# Side-chain swaps in a nanobody against a bacterial polyketide cyclase family protein

The target was a bacterial polyketide cyclase/dehydrase/lipid transport protein.

Target sequence: MKYSLKIIIDLPLKDTIDKMDTLENLKKWQDGLISARVISGNFGEQGAKTELKYDFGKRKITMIETILETEMPHHLIAEYRAPGVLNIQKNTFESTEDGKTVWRSENMFKFEGLGMKTLGLLMPGIFKKQSLKYMRDFKSFAESEIA

Starting nanobody, numbered sequentially along the chain: QVQLVESGGGLVQAGGSLRLSCAVSGRTSGIYARGWFRQAPGKEREFVATIGWVSGRTLYADSVKGRFTISRDTAKNMVFLQMNSLKIEDTALYYCAVERVSNDPVVVSGDDDYYWGQGTQVTVSS

Computed backbone of the complex, before any changes:
């Protein structure tokens, strides 16, 4: 399952990256995130691994983020692994003429086991909706703070 | 809102060169990438090249790498495509395009992601 998203963030490129690439900010815009802990390497650097724990009420999910490739401020490729789910996410960032940021997110999902394969086949919209929500919530977070 | 005017198309022999131009006018706020697409008869519109307007970073389709060069003049709001070593397979209607982005997150869908020009015909003869 693949999809790509894009949005404008009304901030300069550097400020956008700084807010996104700050471990302490993740809980401020990712609804449901209760814990973010670096387990290998340094946060945001290639090869770094971060444990992310989410509580969505009915489900608790633990993901391992691995930074596969980074060429900041322009792109970051990360892997997100949870039971039965692998997401490869390529994020790219570019400045606009008027000093804002275009954020693009390319998402690929692989599902393992019958439960997750069935969910991915019958209800692919739930992953896309969650991605749109986080992208919107990051924009709201980033733009509401004094830069 | 955004207006795109292509020029520089025409008839050229295989092995020859052409330079396409696109003048961009109107409101460019929230516009990032500019580029070229082409459509041969009976085929889907395909990507040729893009340039990041601020960064100058370029991307090319594999079929044109090494033969085509995209460039920009930011002061004149123009984007160019230098096409060298033209092949019969390059015959197409060439579209200038500028990327649309919005304040709300959107799913990237293709044609709705761009403002399009009317196109300029490139015909490569044997």
């Amino acid at each position: 399952m693949k999809y790509s998203l894009k949005i404008i963030i009304d901030l300069p490129l550097k400020d956008t990256i700084d807010k996104m690439d700050t471990l302490e900010n993740l809980k401020k815009w990712q609804d449901g995130l209760i814990s973010a802990r670096v387990i290998s390497g340094n946060f945001g650097e290639q090869g770094a691994k971060t444990e992310l724990k989410y509580d969505f009420g009915k489900r608790k999910i633990t993901m391992i983020e691995t930074i596969l490739e980074t060429e900041m401020p322009h792109h970051l490729i990360a892997e997100y692994r949870a039971p039965g789910v692998l997401n490869i996410q390529k994020n790219t960032f570019e400045s606009t003429e008027d000093g804002k940021t275009v954020w693009r997110s390319e998402n690929m999902f692989k599902f393992e086991g019958l439960g997750m394969k069935t969910l991915g086949l019958l209800m692919p919209g739930i992953f896309k909706k969650q991605s749109l929500k986080y992208m919107r919530d990051f924009k709201s977070f980033a733009e509401s703070e004094i830069a | 809102q955004v207006q795109l005017v292509e020029s520089g198309g025409g008839l050229v022999q295989a092995g020859g060169s052409l330079r396409l131009s696109c003048a961009v006018s109107g409101r460019t706020s929230g516009i990032y990438a500019r580029g070229w697409f082409r459509q041969a008869p009976g085929k889907e519109r395909e990507f040729v090249a893009t340039i990041g307007w601020v960064s100058g970073r370029t991307l090319y389709a594999d079929s044109v790498k090494g033969r085509f060069t995209i460039s920009r003049d930011t002061a004149k709001n123009m984007v160019f495509l230098q096409m060298n070593s033209l092949k019969i397979e390059d015959t197409a209607l060439y579209y200038c395009a500028v990327e649309r982005v919005s304040n709300d997150p959107v799913v990237v869908s293709g044609d709705d992601d761009y403002y399009w020009g009317q196109g300029t015909q490139v015909t490569v003869s044997s």

All structures and binding effects described here were predicted by computer, not measured in a laboratory.

## Round 1: W53N

W53, in the nanobody's CDR2, lay against the target's E97 and hydrogen-bonded to it. With asparagine there, the design was predicted to bind more weakly than the starting sequence, which remained the reference. The variant could not be placed reliably on the target. Asparagine can donate a hydrogen bond too, but probably lacked the reach and broad surface of tryptophan.

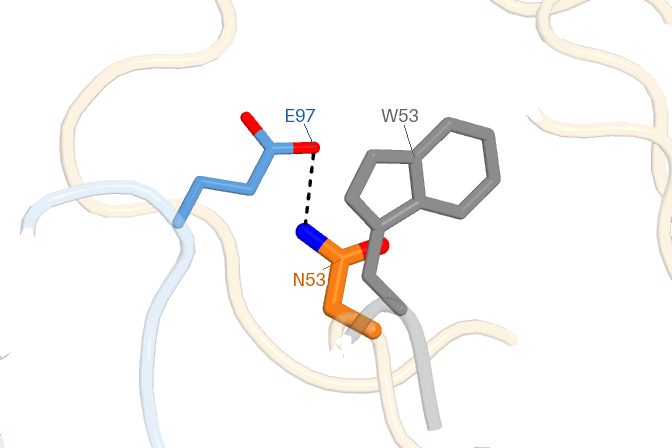
W53N beside target E97, with the old side chain in gray, the new one in orange and the target's residues in blue. Only one of the repeated predictions is pictured each time, with dashes for its possible hydrogen bonds; the description keeps to bonds found in a majority of the models.

## Round 2: V54T

Next door in CDR2, V54 touched the target's S95 and T96. The calculation disfavored threonine and left the binding geometry uncertain. The two side chains have nearly the same shape, so exchanging a methyl for a hydroxyl may have put a polar group where a nonpolar one fitted better.

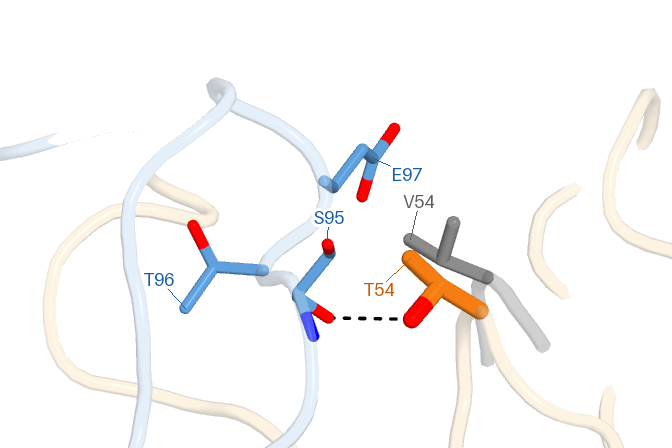
V54T with target S95, T96 and E97.

## Round 3: Y32D

The ring of Y32, in CDR1, rested on the target's E94 and V102. Aspartate left predicted binding essentially unchanged, and the swap was not kept. D32 formed a salt bridge with target R104 but sat close to the negatively charged E94, so the new attraction may have been offset by repulsion and lost packing.

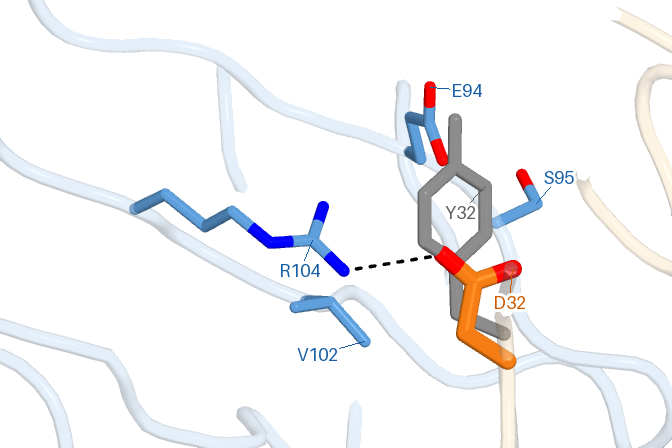
Y32D among target E94, S95, V102 and R104.

## Round 4: E99W

In CDR3, E99 made salt bridges to the target's K6 and R104. The tryptophan variant was predicted to bind more weakly. No dependable complex emerged, plausibly because a bulky neutral ring could not replace a carboxylate paired with positive charges.

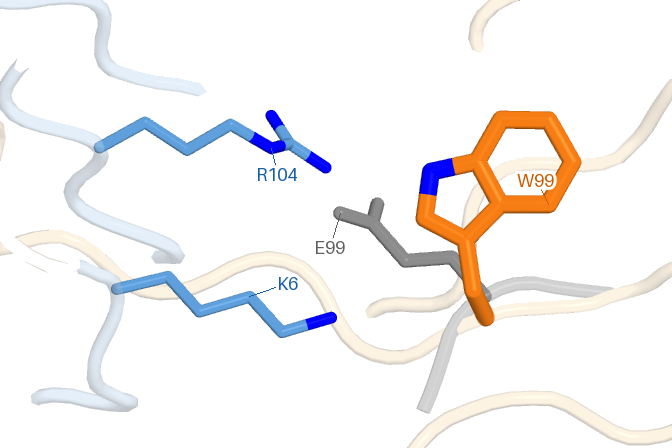
E99W overlaid on the earlier design's pose, with target K6 and R104.

## Round 5: S102G

S102, also in CDR3, shared a backbone-to-backbone hydrogen bond with the target's I8. Glycine was favored by the calculation, and this design became the reference. G102 kept the same bond, so the contacts did not explain the gain. Glycine's wider range of backbone angles may have let the loop meet the target strand with less strain.

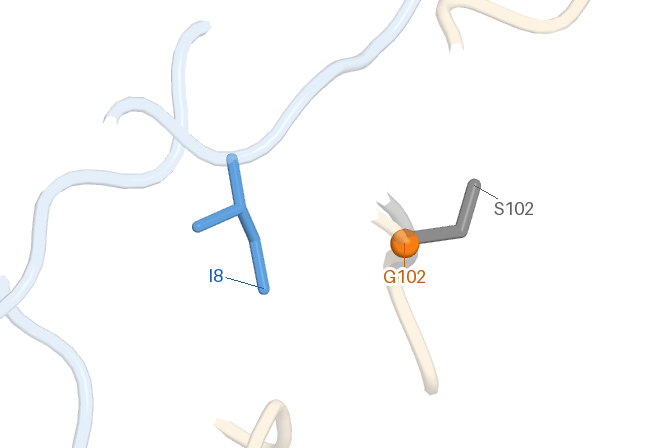
S102G next to target I8.

## Round 6: V101D

V101 of CDR3 nestled among the target's K6, I7, I8 and V102. Predicted binding was far weaker with aspartate, and the model gave no trustworthy placement. Even with a lysine nearby, burying a charge in this largely hydrophobic patch was probably costly.

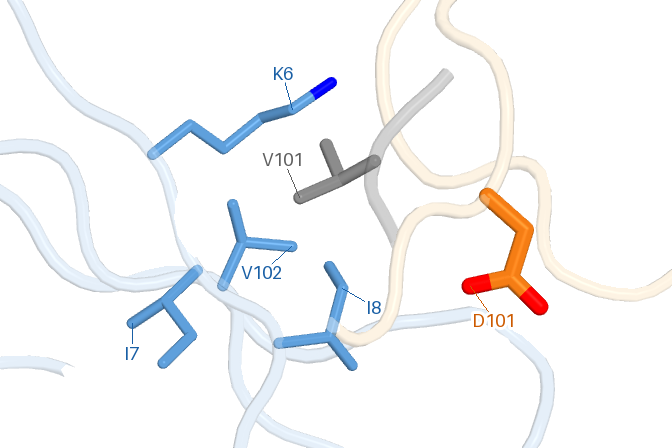
V101D with target K6, I7, I8 and V102.

## Round 7: R34V

R34, in CDR1, formed a salt bridge with the target's E97. The valine variant was predicted to bind more tightly and became the reference, carrying S102G with it.

V34 had no lasting contact with the target. Elsewhere, nanobody R57 regained a salt bridge to target E94 that had been present at the start, while nanobody S29 lost its hydrogen bond to target D98. The benefit was probably indirect, perhaps because a smaller side chain let the neighboring loops settle differently.

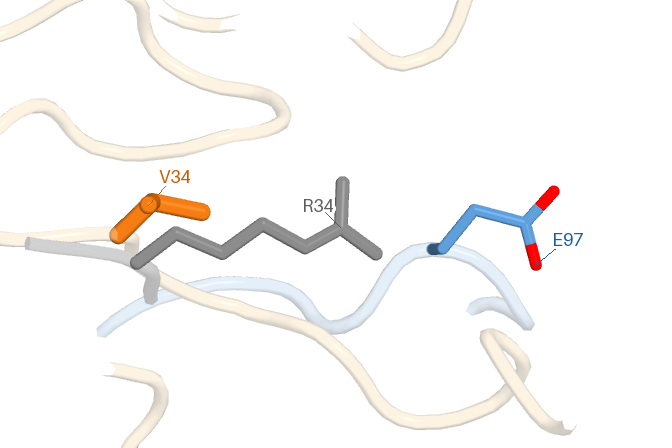
R34V and target E97.

## Round 8: P105E

P105, in CDR3, sat against I7 on a target strand and L132, M135 and R136 on a target helix. The calculation strongly disfavored glutamate and found no convincing bound arrangement. Any attraction to R136 was apparently outweighed by losing a compact, rigid ring from a mostly nonpolar site.

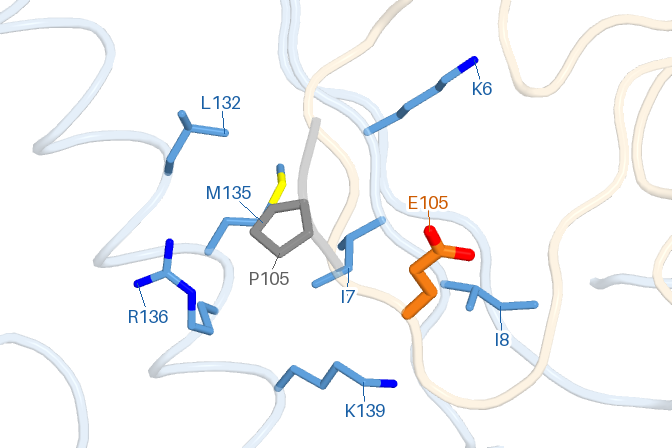
P105E overlaid on the earlier design's pose, with target residues including I7, L132, M135 and R136.

## Round 9: R100Y

CDR3's R100 reached the target's K6 through a backbone hydrogen bond. With tyrosine, the nanobody was predicted to bind much more weakly, and its position became uncertain. A backbone contact alone did not account for this. The arginine may have supported the loop's shape.

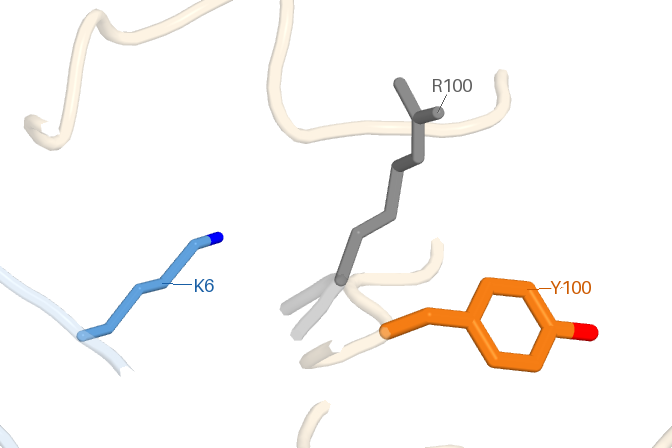
R100Y near target K6.

## Round 10: V106I

V106, further along CDR3, touched the target's K6 and paired with it backbone to backbone. Isoleucine was heavily disfavored by the calculation. I106 leaned on target R136 instead, without the backbone bond, and nanobody D113 stopped packing against K6. One extra carbon seems to have been enough to push this segment away from the target strand.

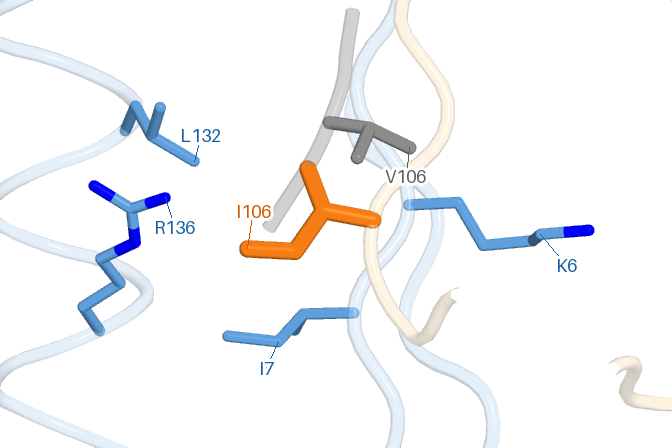
V106I with target K6, I7, L132 and R136.

## Round 11: P105F

This swap put phenylalanine in place of the CDR3 proline that contacted target I7, L132, M135 and R136. Much weaker binding was predicted, with no well-defined complex. Since both a charged and a large hydrophobic replacement fared poorly, proline's small size or backbone constraint likely mattered beyond its nonpolar character.

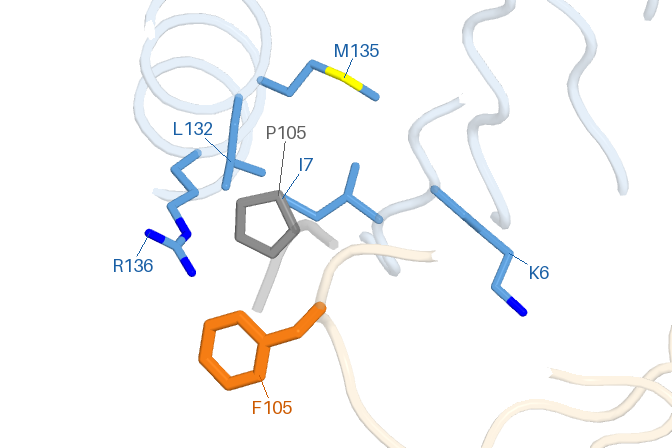
P105F with target K6, I7, L132, M135 and R136.

## Round 12: I31F

I31, in CDR1, made a main-chain hydrogen bond with the backbone of target E97. The calculation favored phenylalanine, which joined R34V and S102G in the reference.

F31 kept that bond and also lay against E97. Nanobody R27 gained a salt bridge to E97, and nanobody S29 hydrogen-bonded to target D98 and K100. The flat ring may have helped seat the whole of CDR1 against this acidic target loop.

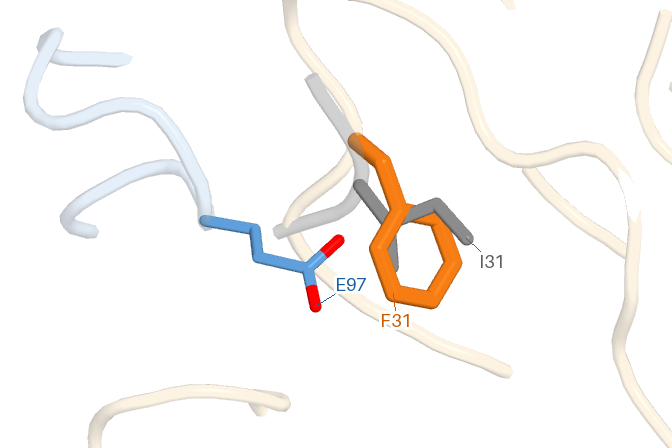
I31F beside target E97.

## Round 13: R27N

R27 of CDR1 now paired with the charge of target E97. Swapping in asparagine made predicted binding far weaker. N27 held no steady contact, and the losses spread through the nanobody: S29 let go of target K100, F31 no longer rested on E97, and W53 lost its hydrogen bond to E97. Nanobody V108 did pick up a contact with target R104. The long, positive arginine had probably anchored a wider network.

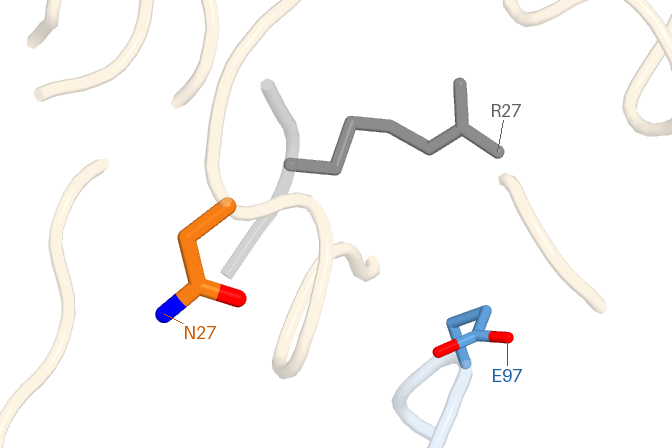
R27N and target E97.

## Round 14: F31R

F31 met target E97 through both packing and a backbone hydrogen bond. Arginine at this CDR1 position was strongly disfavored by the calculation, and no reliable binding mode appeared. Although the target loop was acidic, the position seemed to prefer a hydrophobic side chain, with phenylalanine ahead of isoleucine.

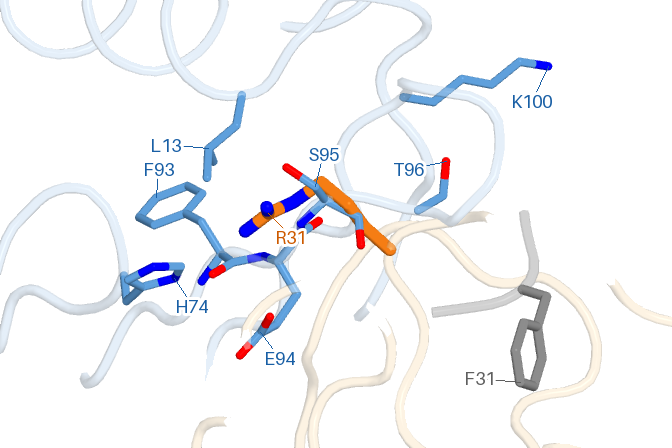
F31R overlaid on the earlier design's pose, with target residues including F93, E94, S95, T96 and K100.

## Round 15: R57Y

R57, in CDR2, formed salt bridges with the target's E71 and E94 and touched its H74. The tyrosine variant was predicted to bind far more weakly. Y57 hydrogen-bonded to target E71 and H75 and lay against E71 and H74, but the salt bridges were gone. Nanobody V101 and V108 also lost their packing with target K6 and L5, respectively. Neutral contacts were probably a poor substitute for a positive charge between glutamates.

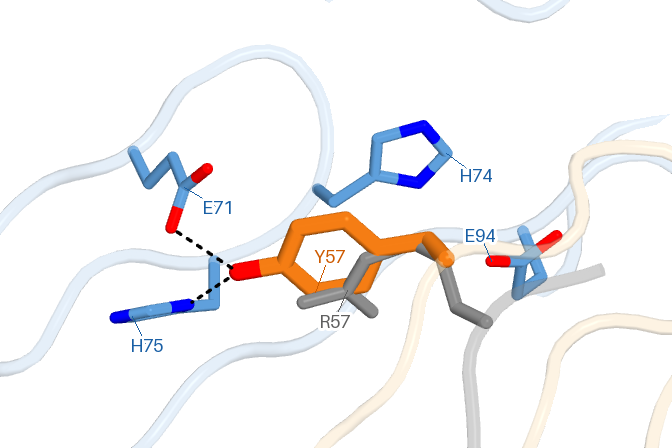
R57Y with target E71, H74, H75 and E94.

## The final design: I31F/R34V/S102G

The best design was the reference from round 12. It was predicted to bind much more tightly than the starting nanobody, and its interface was modelled with confidence.

Final sequence: QVQLVESGGGLVQAGGSLRLSCAVSGRTSGFYAVGWFRQAPGKEREFVATIGWVSGRTLYADSVKGRFTISRDTAKNMVFLQMNSLKIEDTALYYCAVERVGNDPVVVSGDDDYYWGQGTQVTVSS

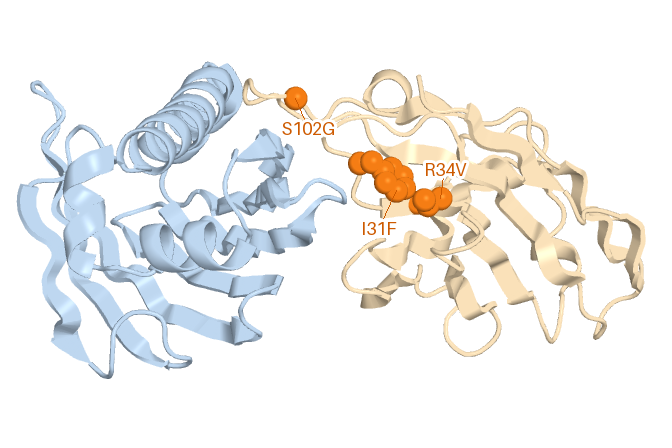
The whole final complex, with the target in pale blue, the nanobody in pale orange and the side chains that differ from the start as orange spheres.

## What this target wants from a binder

The predictions favored a CDR3 running along the target's S4 to I8 strand, held by backbone hydrogen bonds from R100, G102, V106 and V108. Compact residues suited this stretch: valine at 101 and 106, glycine at 102 and proline at 105. Arginine was preferred to tyrosine at 100, for unclear reasons.

They also favored matched charges, with nanobody E99 facing target K6 and R104, R57 facing target E71 and E94, and R27 facing target E97. Around that target loop, the nanobody did best with aromatic rings at 31 and 53 and valines at 34 and 54. Position 34 showed that a salt bridge was not always worth keeping.

By these calculations, the changes to avoid were a negative charge at 101 or 105, extra bulk at 105 or 106, more polar residues at 31, 53 or 54, and loss of the charge at 27, 57 or 99.